Q: The target is a response regulatory domain-containing protein from the Microgenomates group: MTPRNSPSILIIEDDDQLQGLYQDLFTQVGYVVTLADSAQSGLQSARDTHPDFIILDIMLPGGQNGFDVLEQLKRDPQLKSIPVLVITNLDHQRDIALTIGAVDCLVKTDITPTDIMAKIKSYLPISSPTPSSG

The starting minibinder is: SPDEALLAEANPKTPEEASKLIQRMGVAFAANLMTLNNVEGLSYEEKRRIIEMRRRFLERIQRLVRGGEFADMLGFFERRLKQLLEELAAAQ

A: All structures and binding changes here come from computation, not from experimental observation.

Q: What happens when the binder's arginine 79 is changed to lysine?

A: Predicted binding is much weaker, with no reliable placement on the target. Arg79, in helix 4, lies against the target's Asn65 and forms a salt bridge with Asp68. Lysine keeps the charge, so arginine's reach and broad hydrogen-bonding tip probably matter. The starting design remains the template for further substitutions.

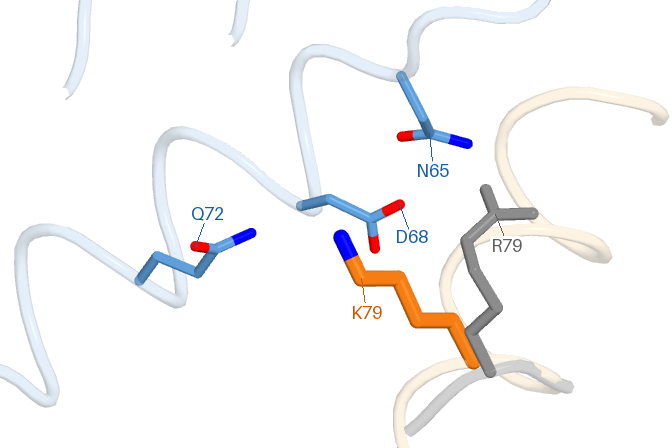
Arginine 79 (gray) to lysine (orange), overlaid on the earlier pose near the target's Asn65 and Asp68 (blue). The close-ups each come from a single predicted structure, whose polar contacts are dashed; the description keeps to bonds found in a majority of the models.

Q: What about methionine 34 to glutamine with phenylalanine 76 to isoleucine?

A: The calculation strongly disfavors the pair and finds no convincing complex. Met34 in helix 2 and Phe76 in helix 4 both touch the target's Glu71 and Ile100, and Phe76 also covers Phe67 and Asp68. Either added polarity or the missing ring could spoil this largely nonpolar contact.

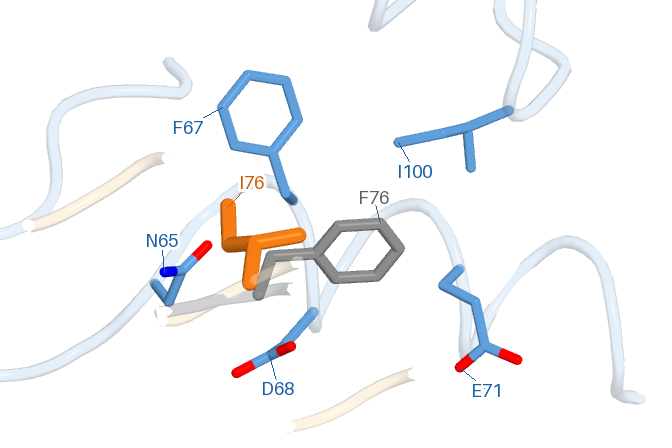
Phenylalanine 76 to isoleucine, overlaid on the earlier pose by the target's Phe67 and Ile100.

Q: And alanine 30 to glycine?

A: This is predicted to impair binding greatly, leaving the pose uncertain. Ala30's methyl group rests against the target's Ile96 and Thr99. Glycine removes it and may also loosen helix 2.

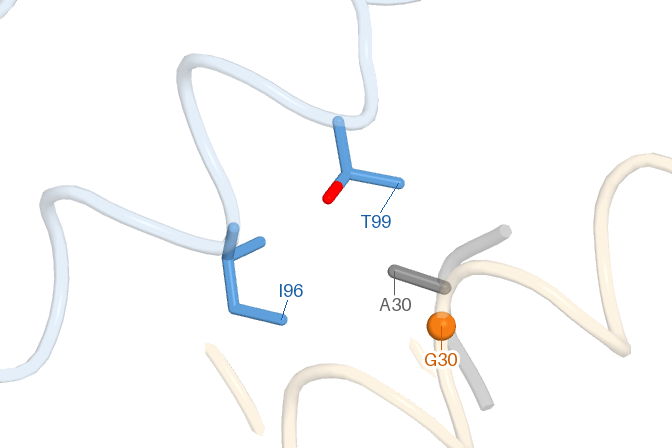
Alanine 30 to glycine, beside the target's Ile96 and Thr99.

Q: How does glycine 26 to histidine fare with methionine 34 to histidine?

A: It comes out far behind in the prediction, without a dependable pose. Gly26 grazes the target's Ile96, so a ring may crowd helix 2 there, while histidine at 34 is a stiffer, more polar partner for the target's Ile100.

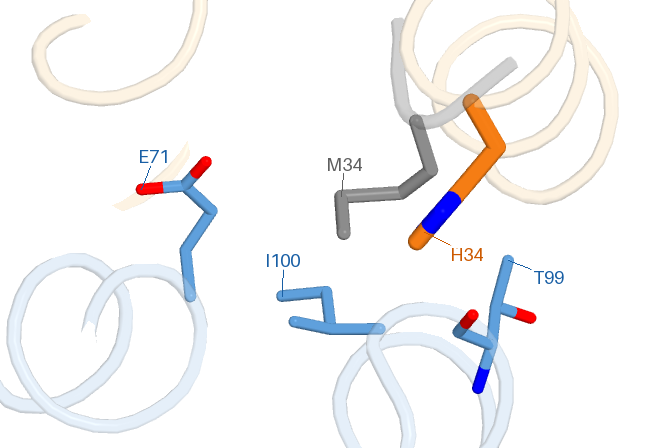
Methionine 34 to histidine, overlaid on the earlier pose near the target's Glu71 and Ile100.

Q: What of arginine 66 to lysine with glutamine 83 to methionine?

A: Predicted binding is essentially unchanged, and the template stays. Loop position 66 makes no lasting contact either way. Met83 only brushes the target's Arg75, giving up glutamine's hydrogen bond, which therefore seems dispensable.

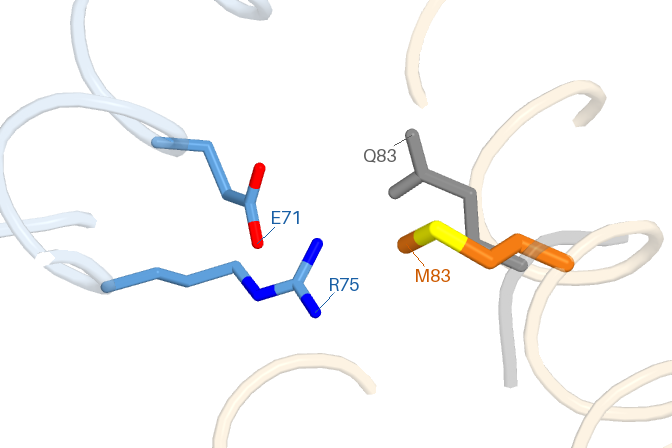
Glutamine 83 to methionine, near the target's Glu71 and Arg75.

Q: And leucine 6 to glutamate?

A: The calculation disfavors it heavily and cannot place the binder reliably. Leu6 sits in helix 1, off the interface, so contacts do not explain this. A charge there might disturb the binder's own fold.

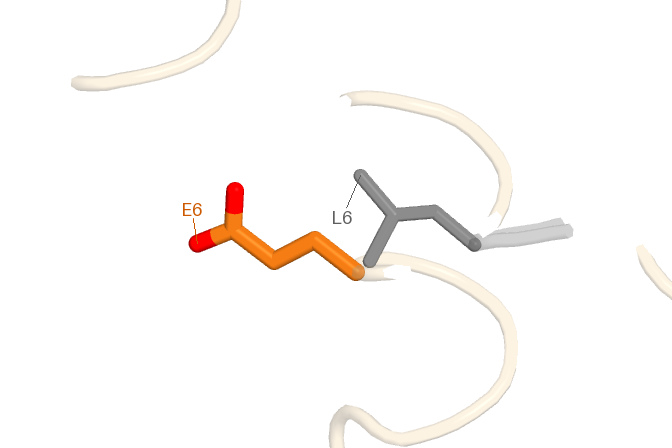
Leucine 6 to glutamate, with no target residue close enough to show.

Q: What follows from alanine 71 to lysine with glutamine 83 to glutamate?

A: The pair is predicted to improve binding and becomes the template. Neither new helix 4 residue holds the target steadily, and the hydrogen bond from 83 to the target's Arg75 disappears.

The effect seems indirect, as helix 2 rearranges its contacts. Gln23 now meets the target's His92, Leu33 leans on its Glu71, and Asn37 hydrogen-bonds to that glutamate. Meanwhile Ala30, Met34 and Glu69 lose touch with the target's Ile96, Glu71 and Leu90, respectively.

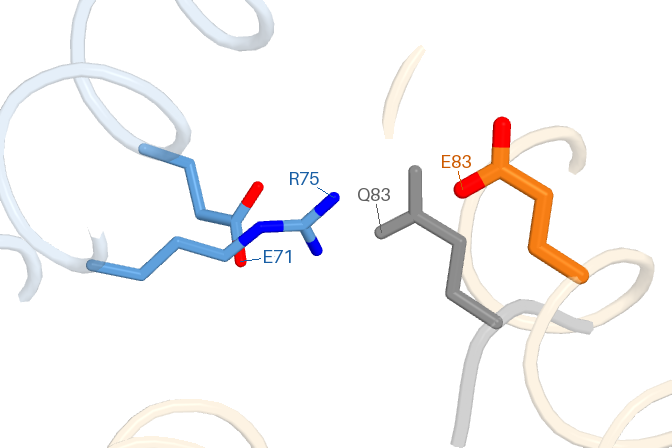
Glutamine 83 to glutamate, near the target's Glu71 and Arg75.

Q: On that template, what about methionine 34 to isoleucine with arginine 80 to glutamine?

A: Predicted binding is far weaker, and no trustworthy pose emerges. Arg80 in helix 4 forms a salt bridge with the target's Glu71, which neutral glutamine cannot do. Branched isoleucine may also fit the target's Ile100 less well than flexible methionine.

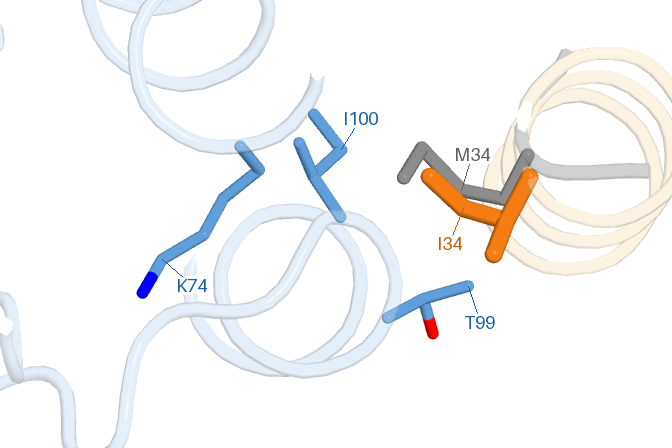
Methionine 34 to isoleucine, near the target's Thr99 and Ile100.

Q: And methionine 53 to alanine with aspartate 72 to alanine?

A: This design falls far behind in the prediction. Ala72, in helix 4, keeps aspartate's backbone hydrogen bond to the target's Asn65 and its contact with Phe67. However, Leu33 and Asn37 let go of the target's Glu71, and Asn37 leaves Arg75, while Met34 and Glu69 regain their earlier contacts. Met53 in helix 3 is off the interface, so trimming it may weaken the binder's internal support.

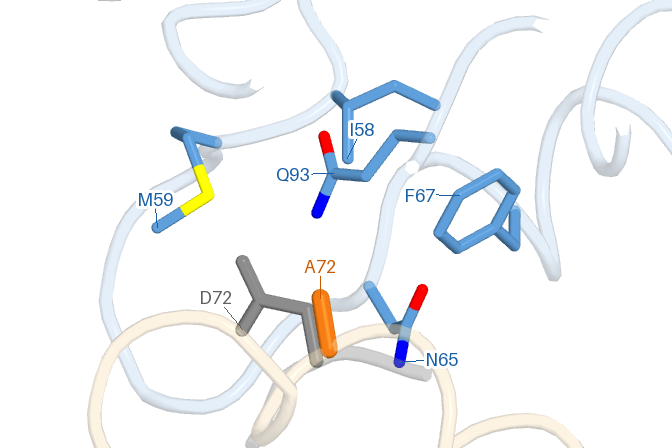
Aspartate 72 to alanine, near the target's Asn65 and Phe67.

Q: What if aspartate 72 to alanine comes with glutamine 23 to glutamate?

A: That is predicted to impair binding severely, with the docking left unresolved. Gln23 lies against the target's His92, and a negative charge may be unwelcome near its acidic Asp91 and Asp95. Both designs containing Ala72 carry another substitution, so its own effect is unclear.

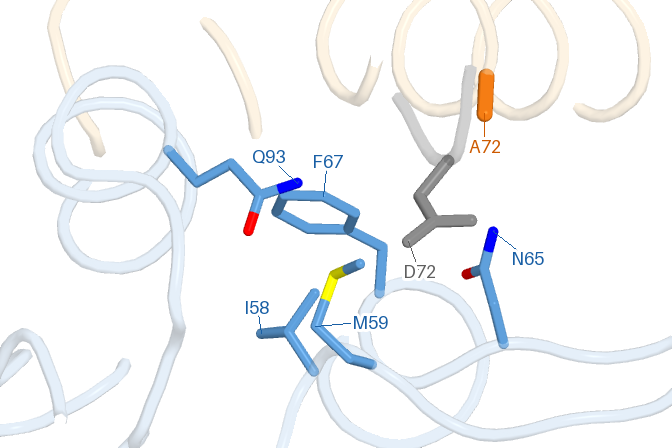
Aspartate 72 to alanine, overlaid on the earlier pose by the target's Asn65 and Phe67.

Q: How about leucine 33 to tyrosine with arginine 79 to methionine?

A: The pair is strongly disfavored by the calculation, which settles on no pose. Methionine can replace neither Arg79's salt bridge with the target's Asp68 nor its hydrogen bond to the Gly63 backbone. That fits the lysine result, though tyrosine could also crowd Leu33's spot against the target's Glu71.

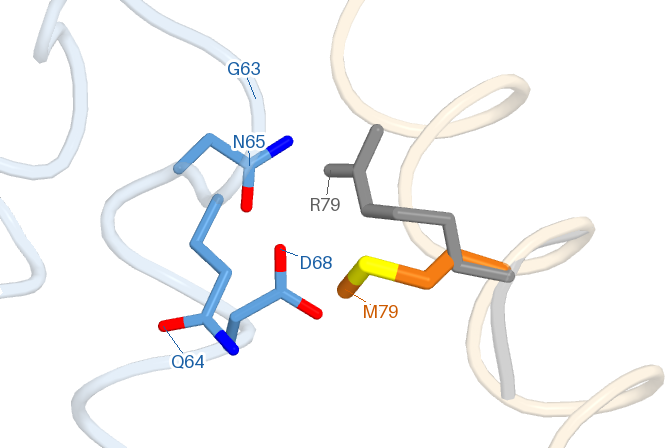
Arginine 79 to methionine, overlaid on the earlier pose near the target's Gly63 and Asp68.

Q: And alanine 31 to histidine with arginine 80 to glutamine?

A: Predicted binding is again much weaker, and the placement doubtful. The salt bridge to the target's Glu71 is removed, while a bulky ring replaces Ala31, which only skims the target's Thr99 from helix 2.

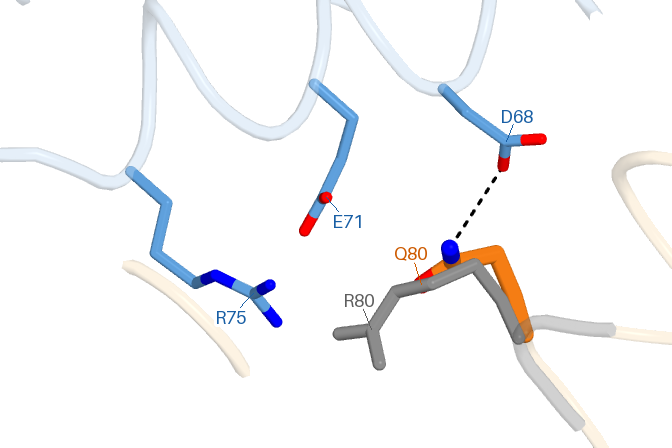
Arginine 80 to glutamine, near the target's Glu71 and Arg75.

Q: What does glutamate 69 to tyrosine do?

A: It comes out ahead in the prediction and becomes the template. Glu69, in a binder loop, touches the target's His92 and makes a backbone hydrogen bond with it. Tyrosine loses that bond but lies across both Leu90 and His92 and hydrogen-bonds to Asp91. Broader coverage of this target loop plausibly explains the gain.

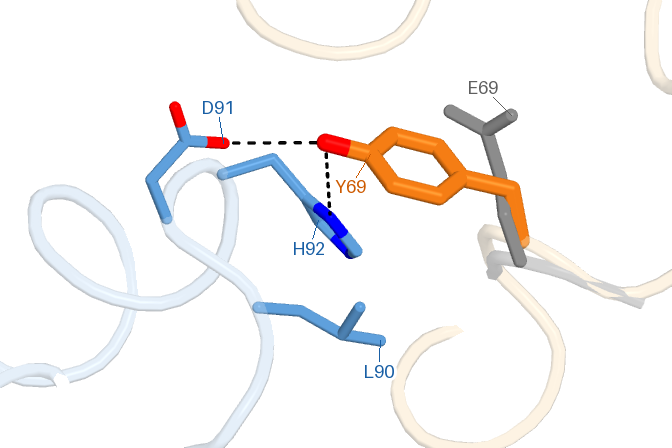
Glutamate 69 to tyrosine, beside the target's Leu90, Asp91 and His92.

Q: What about phenylalanine 70 to arginine with arginine 80 to methionine?

A: The calculation puts this far behind, with no credible bound arrangement. The loop residue Phe70 loses its ring against the target's His92, and position 80 loses its charge opposite the target's Glu71. Either could be responsible.

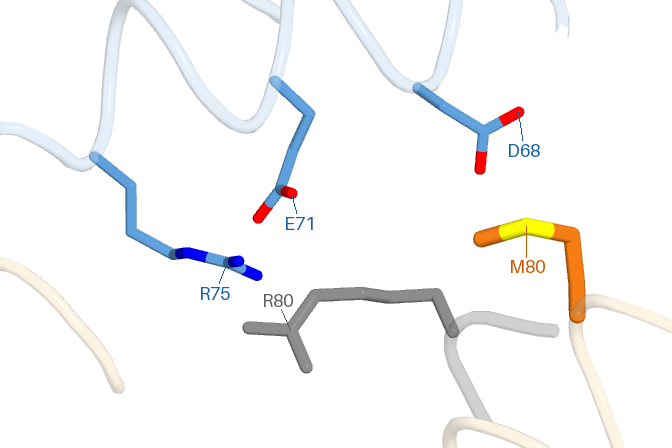
Arginine 80 to methionine, overlaid on the earlier pose near the target's Glu71 and Arg75.

Q: And arginine 54 to methionine with aspartate 72 to glutamate?

A: Predicted binding is stronger, so both enter the template. The longer Glu72 keeps the backbone hydrogen bond to the target's Asn65 and reaches Met59 and Phe67. Val27 gains contact with the target's Ile96, while Arg79 sits less closely against its Gly63. Met54 in helix 3 stays off the interface but could help indirectly.

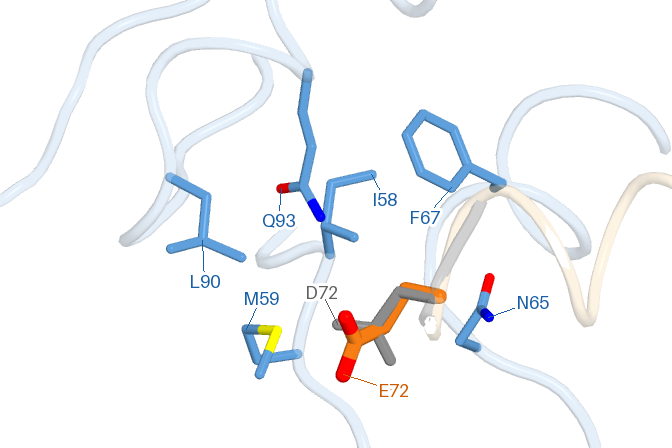
Aspartate 72 to glutamate, near the target's Met59, Asn65 and Phe67.

Q: What happens with tyrosine 69 to glutamate and glutamate 72 to aspartate?

A: The prediction is about level, so the template stays. Glu69 trades the target's Leu90 and Asp91 for the backbone bond with His92, and Asp72 keeps all of glutamate's contacts. Undoing these two substitutions costs little with Met54 present, which suggests that Met54 contributes.

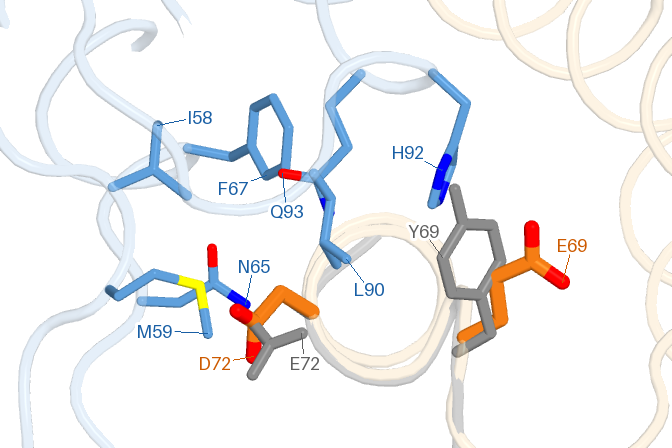
Tyrosine 69 to glutamate and glutamate 72 to aspartate, near the target's Met59, Phe67 and His92.

Q: How does valine 27 to arginine fare with asparagine 37 to aspartate?

A: It is predicted to impair binding greatly, despite new salt bridges from helix 2. Arg27 pairs with the target's Asp95 but abandons valine's nonpolar contact with Ile96. Asp37 pairs with the target's Arg75 but replaces a hydrogen bond to Glu71 with a nearby like charge. These costs apparently outweigh the gains.

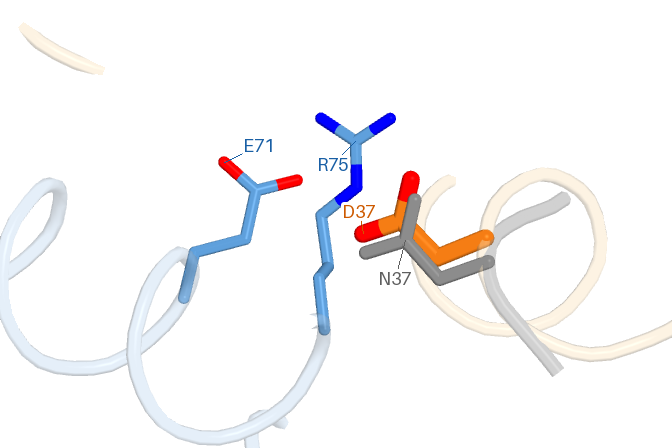
Asparagine 37 to aspartate, beside the target's Glu71 and Arg75.

Q: And alanine 30 to glutamine with arginine 80 to tryptophan?

A: The calculation strongly disfavors them and yields no secure pose. Glutamine may be too large for Ala30's place against the target's Thr99, and tryptophan offers bulk but no charge to the target's Glu71.

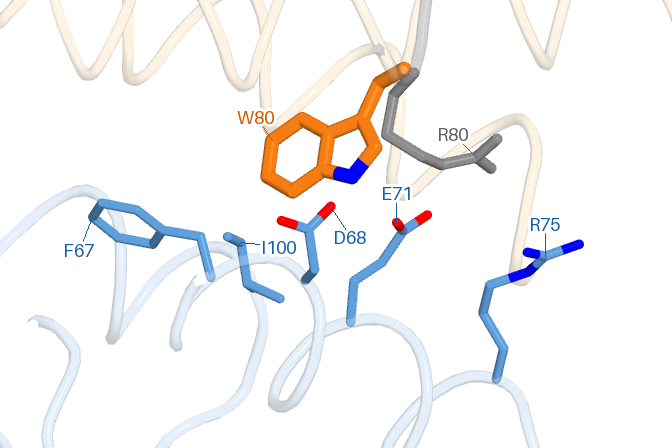
Arginine 80 to tryptophan, overlaid on the earlier pose near the target's Glu71 and Arg75.

Q: What about tyrosine 69 to glutamate with glutamate 72 to alanine?

A: This is predicted to improve binding, and both are kept. Glu69 lies against the target's His92, hydrogen-bonds to it and adds a backbone bond with Gln93. Ala72 leaves the target's Met59 but retains Phe67 and the backbone bond to Asn65.

The earlier Glu69 design with Asp72 only draws level, so alanine appears preferable here, perhaps because it removes a charge beside the target's Phe67. The earlier setbacks with Ala72 may therefore reflect its partner substitutions or the different template.

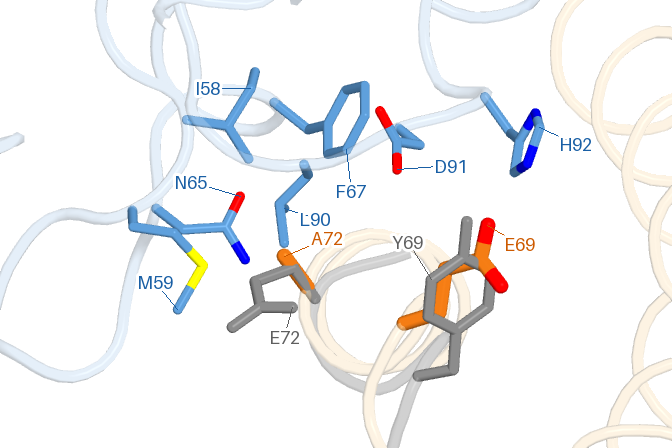
Tyrosine 69 to glutamate and glutamate 72 to alanine, near the target's Asn65, Phe67 and His92.

Q: Which design is best overall?

A: This last one, with a confidently modelled interface and much stronger predicted binding than the start. It carries Met54, Lys71, Ala72 and Glu83, with Glu69 restored: SPDEALLAEANPKTPEEASKLIQRMGVAFAANLMTLNNVEGLSYEEKRRIIEMMRRFLERIQRLVRGGEFKAMLGFFERRLKELLEELAAAQ

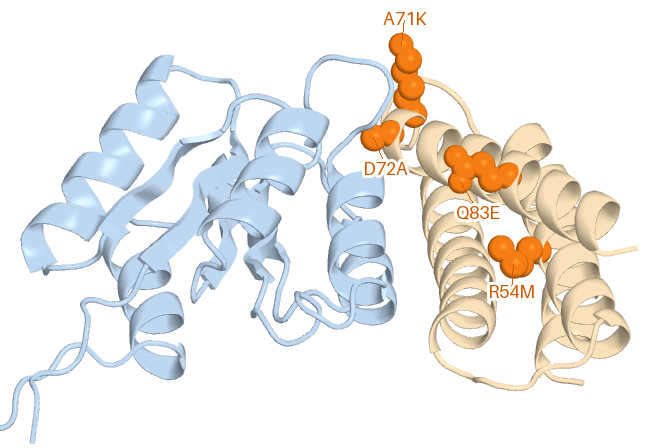
The final complex, with the target pale blue, the binder pale orange and side chains differing from the start as orange spheres.

Q: What does this target want from a binder?

A: The predictions favor a nonpolar center built from helices 2 and 4. The binder's Val27, Met34, Met73 and Phe76 cover the target's Phe67, Ile96 and Ile100, and small Ala30 fits against Thr99.

Around that center, they favor arginine at 79 for the target's Asp68 and Gly63 backbone, arginine at 80 for its Glu71, and Leu33 and neutral Asn37 beside that same glutamate. The binder's Gln23, Phe70 and either glutamate or tyrosine at 69 engage the target's His92. Position 72 bonds to the target's Asn65 through the backbone, and alanine suits it in the final setting.

The calculation disfavors lysine at 79, glycine at 30 and glutamate at the distant position 6. Less certainly, because those substitutions come in pairs, it argues against replacing Arg80, Met34 or Phe76, enlarging positions 26, 30 or 31, and trading nonpolar contact or hydrogen bonds for new salt bridges.